Side-chain changes in a nanobody against an Agathobaculum DUF1292 protein

The site on this target, a DUF1292 domain-containing protein from Agathobaculum, mixes exposed nonpolar side chains with several carboxylates and an arginine. A binder has to cover the nonpolar surface while giving the nearby charges either partners or access to water.

Target sequence: MDLIQHMRRLFAERNPDEMDIRLRVTYQDGTVLTGKYTALVGPLDNEPEIAEIDFYRDDNGALTGAYEDELADVEIME

Starting nanobody (VHH) sequence: EVQLVESGGGLVQPGGSLRLSCAASGFTFSNYFMSWVRQAPGKGLEWIGRITPRGRAKYNPSLESLVTISRDNSKNTLYLQMNSLRAEDTATYYCARTFFSLEDDGYVMDYWGQGTTVTVSS

A model of the two together, with the target as the first chain:
Amino acid sequence: MDLIQHMRRLFAERNPDEMDIRLRVTYQDGTVLTGKYTALVGPLDNEPEIAEIDFYRDDNGALTGAYEDELADVEIME
Amino acid sequence: EVQLVESGGGLVQPGGSLRLSCAASGFTFSNYFMSWVRQAPGKGLEWIGRITPRGRAKYNPSLESLVTISRDNSKNTLYLQMNSLRAEDTATYYCARTFFSLEDDGYVMDYWGQGTTVTVSS
């Protein structure tokens, strides 16, 4: 997916620093995770150069990154 | 409100090593990238690198062999390790809070510390 454009649509006119944003993250393999959004990582900070979204997983508390090529969907919860 | 305080600067001999710290407060540290930037006397700003919330660093290619950026999210602290220091590394070193701006389609450094001064002299 094009993660940057997708997140632009979800976060239109938001200040992510000031909000407790929760996500539902659906992977291409059908896995679904939920968690607390932390940051968007631009493609230049990754190799290969792809975007990433970071969040704390609800199931284990781990700070996790999901890459745009492994994602099927991202939705804002709550 | 948001505060960034650099420390650890001082006088060091050529070939020496130095570790700088940046103490952060007033915001959720683990939600942000952090950056190091330096300014040599009479020169412009030189970007050193940035680090993701998860601790993955990206560096200015010209400095990559000399520096290591790390962070400890439990202590709200950013670090810069510098090795094999040279006279041209004499500068004021700043930490800056950084995020990926969807509006700017790029990284923005929105809050800066006061800086800590490193002098490399024999």

All structures and effects on binding here are computed from a model of the interface, and none is measured. Numbering is sequential along each chain and follows no antibody scheme. Target residues are always labelled as such; all others belong to the binder.

In the starting model, CDR2 supplies basic side chains: R50 pairs with target D45, and R54 and R56 with target E52. F33 in CDR1 and F100 and L102 in CDR3 gather around target L40, while D105 pairs with target R8. Each step alters the best design so far, called the parent sequence.

Step 1. In this model, Y32F+Y107F appears to leave the binder worse at binding the target. Y32 has no steady contact, whereas Y107 lies against target D45 and hydrogen bonds to it and to the backbone of target G42. Phenylalanine lacks the hydroxyl for such bonds, but the variant has no reliable pose, and the loss cannot be assigned to either change.

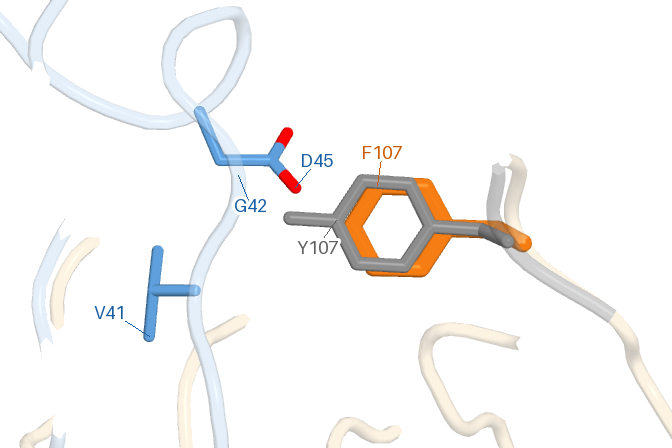
Y107F beside target V41, G42 and D45, with the old side chain in gray, the new one in orange and target residues in blue. Dashes in these pictures mark polar contacts in a single prediction; a bond that most other predictions lack is treated as absent in the text.

Step 2. Computed for Y32H+R50K+K58N: weaker binding. In the parent sequence, R50 forms a salt bridge with target D45, while K58 touches that residue and hydrogen bonds to the backbone of target L44. Asparagine gives up charge and reach beside an acidic patch, which may contribute, although the model cannot place this triple variant with confidence.

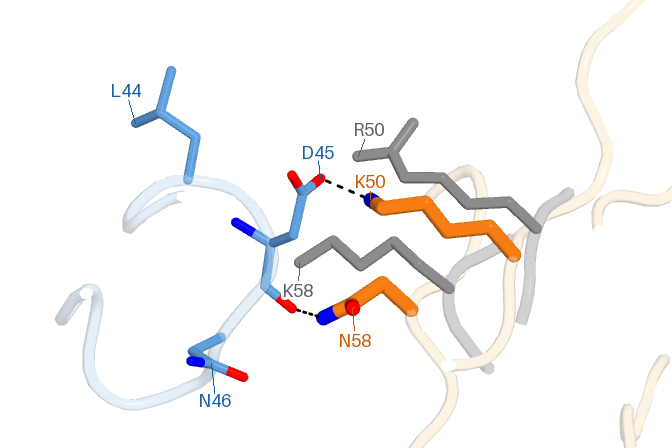
K58N and R50K near target L44, D45 and N46.

Step 3. The predicted binding verdict for S30N+P53A+Y107D is steady. N30 gains a hydrogen bond to target Y56, while A53 gives up proline's contact with target A39. D107 loses the tyrosine's hydrogen bonds and sets a negative charge near target D45. Elsewhere, R50 gains a bond to the backbone of target D45, and F33 leaves target L40. Gains and losses may cancel, and the parent sequence stays.

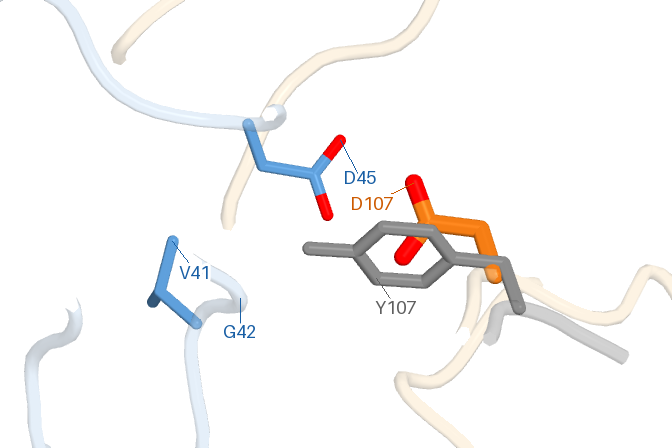
Y107D near target V41, G42 and D45.

Step 4. With F33V+Y107K, predicted affinity is diminished versus the parent sequence. F33 covers target L40 and V41, which the shorter valine may not reach. Lysine at 107 could in principle pair with target D45, but it removes the ring that rests there. No dependable pose emerges to separate these effects.

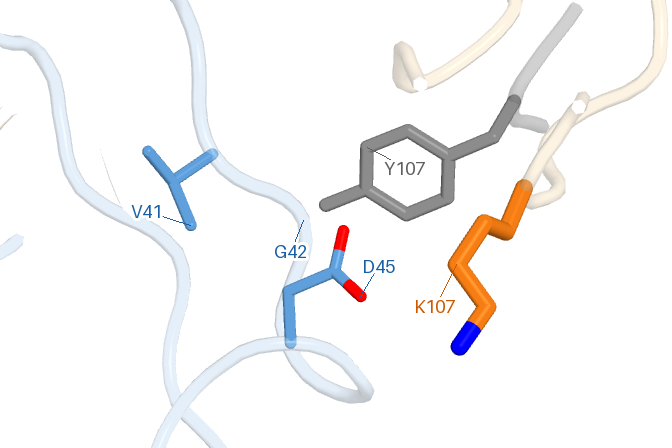
Y107K near target V41, G42 and D45.

Step 5. R54T appears in this model to weaken binding. R54 forms a salt bridge with target E52, hydrogen bonds to target Y67 and lies along target D54, L63, T64 and G65. The variant's placement is uncertain, but this single change suggests that a short, neutral side chain cannot replace arginine's combination of reach and charge.

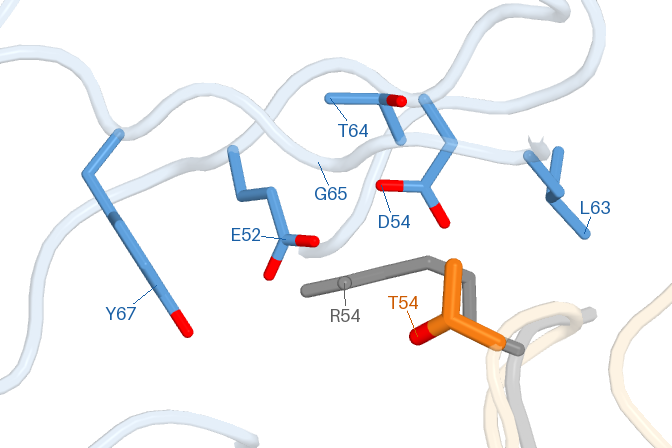
R54T among target E52, D54, L63, T64, G65 and Y67.

Step 6. Weaker binding is computed for F33N+R50K+F100L. Both phenylalanines contact target L40, and F100 also meets target I4 and G42. Removing both rings plausibly thins the nonpolar cover, while lysine keeps the charge that faces target D45. With no trustworthy complex, the individual costs remain unknown.

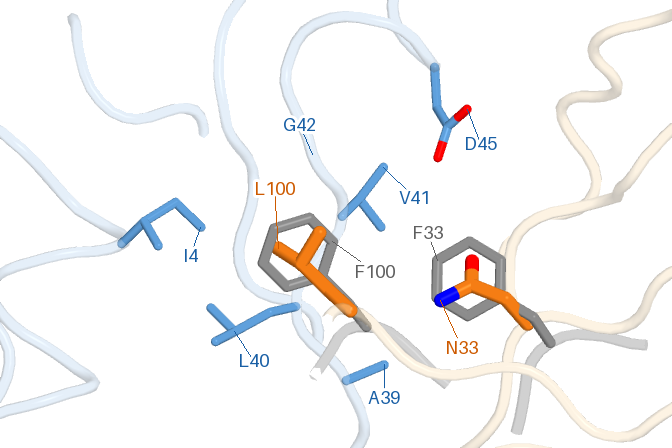
F100L and F33N around target I4, L40, V41 and G42.

Step 7. For F33S+P53Y, the modelled verdict is worsened binding. Serine removes most of the side chain that covers target L40 and V41, and tyrosine puts a large ring where compact P53 meets target A39. Either could explain why the model finds no convincing arrangement.

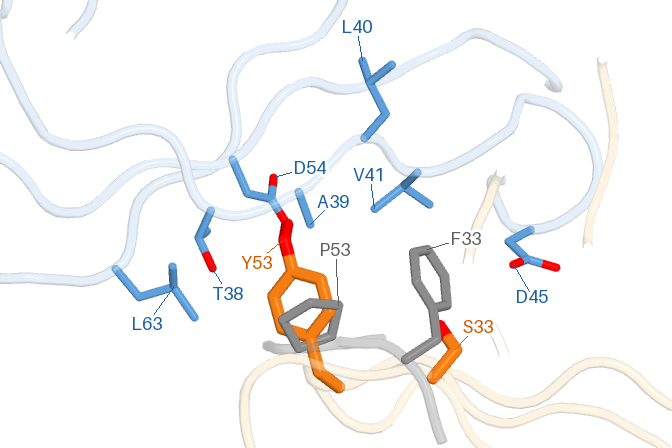
P53Y and F33S near target A39, L40, V41 and L63.

Step 8. Expected affinity falls below that of the parent sequence with Y32F+R54F+R56Y. Both arginines that pair with target E52 are removed, including R56, which also hydrogen bonds to target N46. The new contacts are unresolved, but neutral rings are probably poor substitutes for cations beside this carboxylate.

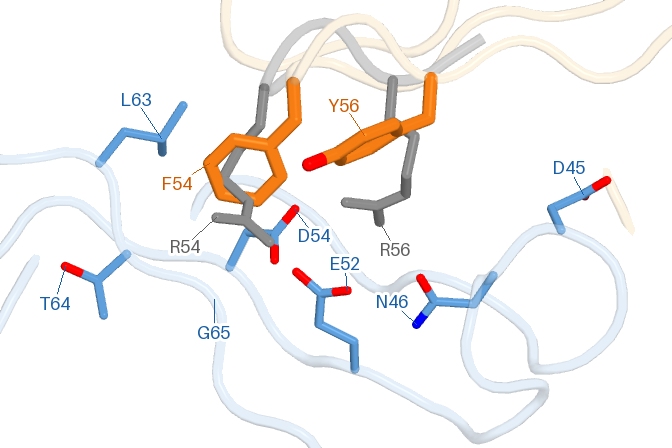
R54F and R56Y near target N46, E52, D54 and L63.

Step 9. In this model, P53F alone appears to make the binder worse at binding. Proline sits against target A39 and restricts the backbone immediately before R54. Phenylalanine may crowd that spot or reshape the loop, though no firm pose shows which. The tolerance of alanine in step 3 makes bulk the likelier problem.

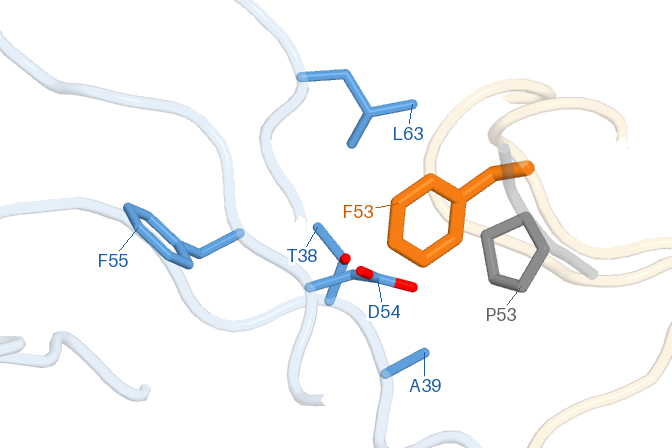
P53F near target T38, A39, D54, F55 and L63.

Step 10. Computed for S30Y+F33G+R54Y: weaker binding. S30 only grazes target T38 and Y56, but the other changes remove the ring on target L40 and V41 and a charge paired with target E52. The variant cannot be reliably positioned. Given step 5, losing R54 may be sufficient to explain the result.

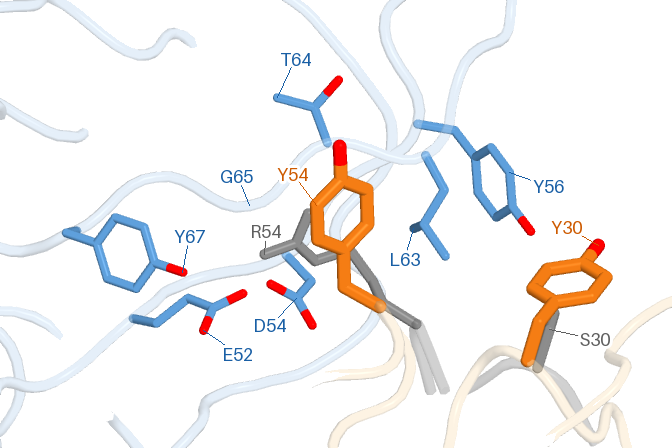
R54Y and S30Y near target E52, D54, Y56 and Y67.

Step 11. The predicted verdict for G106S is steady binding. Neither glycine nor serine makes a lasting target contact from this CDR3 position, so the loop seems to accept a small side chain without benefit. The parent sequence is still the starting design.

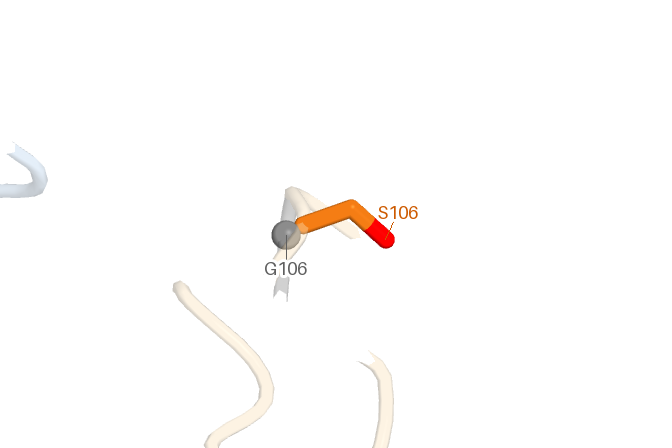
G106S, with no target residue close enough to be drawn.

Step 12. With M34Y+F100Y, predicted affinity improves over the parent sequence, and both changes are carried forward. Y100 keeps the contacts of phenylalanine with target I4, L40 and G42, and residue 34 has no steady contact before or after. S30 now rests against target Y56. Y34 might reposition CDR1 from within the binder, but the contacts do not establish which change helps.

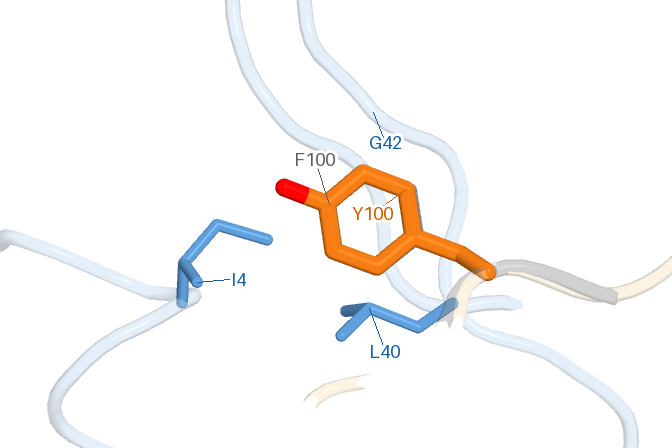
F100Y against target I4, L40 and G42.

Step 13. In this model, F33H appears to leave the binder better at binding, and it is kept. Histidine retains contact with target V41 but gives up target L40. Meanwhile T52 gains contact with target V41, and Y107 settles against target G42. The smaller, more polar ring may let its neighbours seat more closely, which suggests that maximal nonpolar coverage from position 33 is unnecessary.

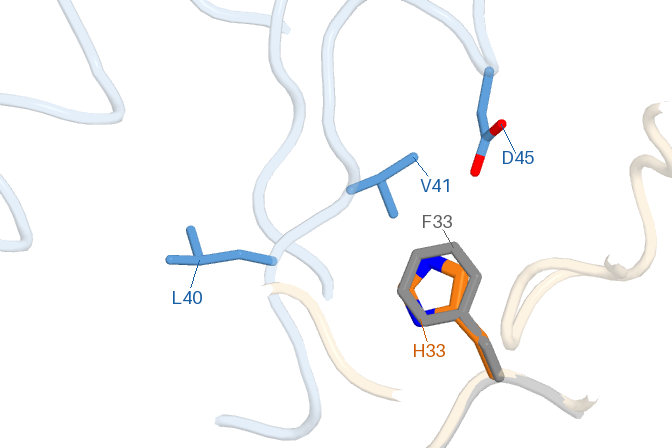
F33H near target L40, V41 and D45.

Step 14. Essentially unaltered binding is computed for L102I+D105E, which is not adopted. Like leucine, I102 contacts target M7, R8, F11 and L40 and makes a backbone hydrogen bond to target R8. E105 preserves the salt bridge to that arginine. These positions appear to accept modest differences in shape when their chemistry is conserved.

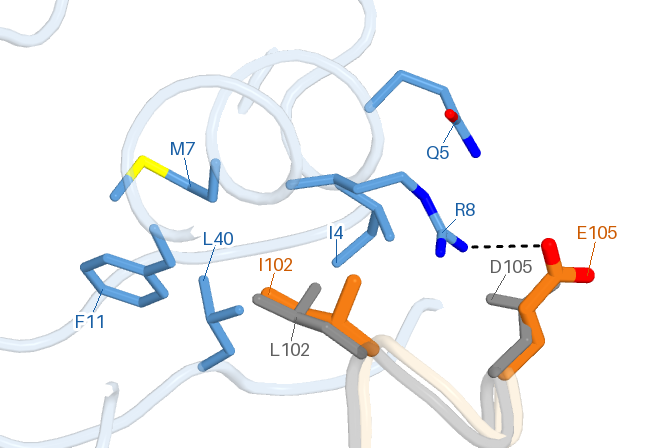
L102I and D105E near target M7, R8, F11 and L40.

Step 15. The modelled binding verdict for G106D is steady, and the parent sequence stays. Aspartate, like glycine, finds no consistent partner on the target. The added charge probably lies too far from the interface to matter much.

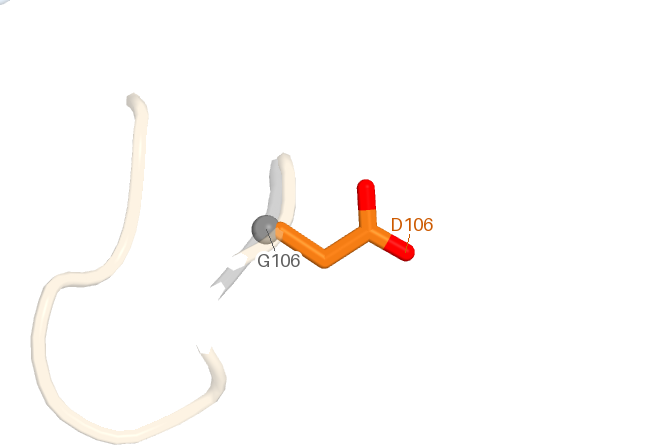
G106D, with no target residue within drawing range.

Step 16. N31E+R50K+Y107E roughly retains the predicted affinity of the parent sequence and is not kept. E31 still touches target T38, and K50 maintains the salt bridge with target D45. E107 loses the tyrosine's hydrogen bonds and brings a like charge against target D45. H33 gains a bond to the backbone of target L40, perhaps in compensation, while S30 loses its packing against target Y56. The bonds from Y107 thus seem dispensable in some combinations.

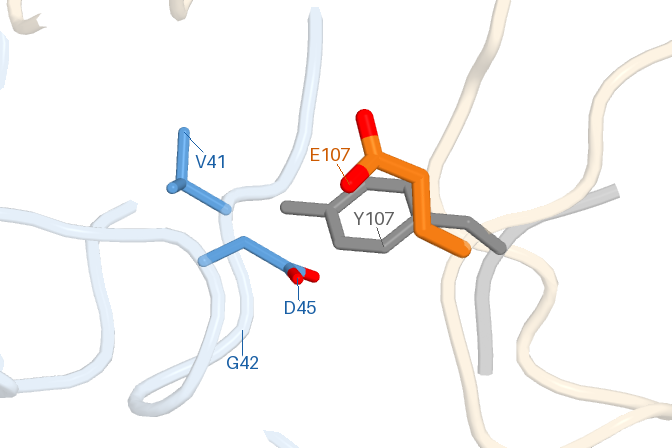
Y107E near target V41, G42 and D45.

Step 17. S30E+D105G+Y107D appears in this model to worsen binding. E30 stays against target Y56 but loses serine's hydrogen bond to it, G105 abandons the salt bridge with target R8, and D107 trades the tyrosine's contacts for a like charge near target D45. New bonds from H33 and K58 to the target backbone apparently do not compensate. Since step 3 tolerates Y107D, the lost salt bridge or the accumulated losses may be responsible.

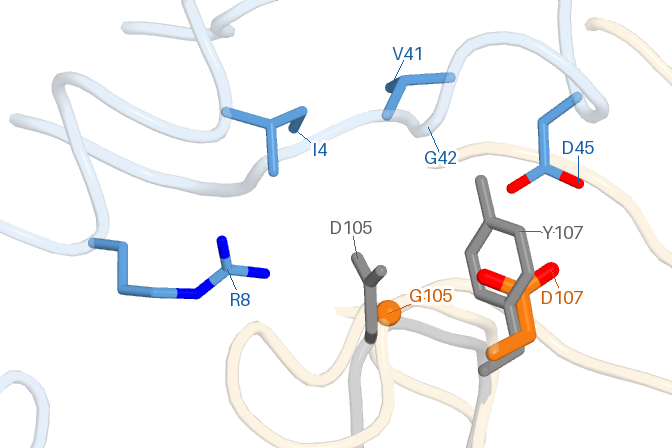
Y107D and D105G near target R8, G42 and D45.

Step 18. Computed for T52H+Y100W: far weaker binding. T52 fits against target V41 and D45, and Y100 against target I4, L40 and G42. Both replacements enlarge side chains that already touch the target, so crowding is a reasonable inference. No credible pose remains to show which is at fault.

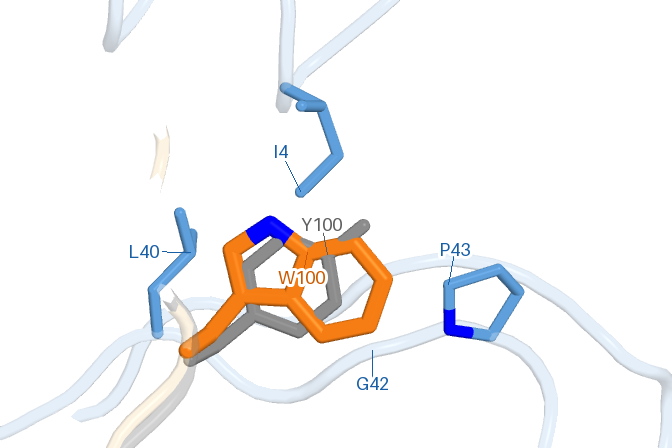
Y100W near target I4, L40, G42 and P43.

Step 19. The predicted verdict for H33L+G106D+V108A is improved binding, and all three changes are kept. L33 gives up histidine's contact with target V41 and only brushes target A39, L40 and D45. Residues 106 and 108 have no steady contact before or after, and Y107 loses its packing against target G42. The contacts do not explain the gain. G106D alone is neutral in step 15, which points to the other changes or to the combination.

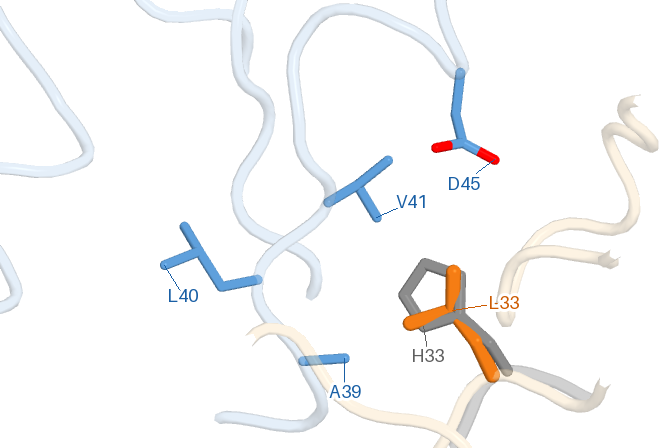
H33L near target A39, L40, V41 and D45.

The best design is the product of step 19 and differs from the start by F33L+M34Y+F100Y+G106D+V108A. It is predicted to bind far better than the starting nanobody, with moderate confidence in the modelled interface.

Final sequence: EVQLVESGGGLVQPGGSLRLSCAASGFTFSNYLYSWVRQAPGKGLEWIGRITPRGRAKYNPSLESLVTISRDNSKNTLYLQMNSLRAEDTATYYCARTFYSLEDDDYAMDYWGQGTTVTVSS

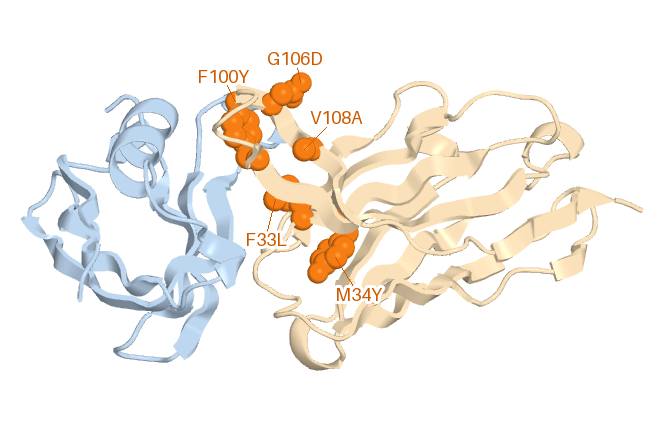
The whole final complex, with the target in pale blue, the binder in pale orange and side chains that differ from the start as orange spheres.

The predictions favor a binder that covers the nonpolar patch around target L40 and matches the charges on either side. On the acidic side, the best-supported choice is arginine at 54, reaching target E52 and Y67, accompanied by a cation at 50 for target D45 and by K58 at the backbone of target L44. The patch suits phenylalanine or tyrosine at 100 and leucine or isoleucine at 102, with aspartate or glutamate at 105 to meet target R8. Tyrosine at 107 links target G42 and D45, although some combinations tolerate its loss.

At position 33, the predictions favor histidine over phenylalanine, and leucine as part of the final combination; smaller residues there occur only in combinations predicted to bind worse. Position 106 is permissive, and the retained changes at 34 and 108 suggest that residues without target contacts are worth varying. The changes to avoid are replacing R54 with a neutral residue, placing an aromatic ring at 53, enlarging 52 and 100 together, and removing the polar contacts of 30, 105 and 107 at once.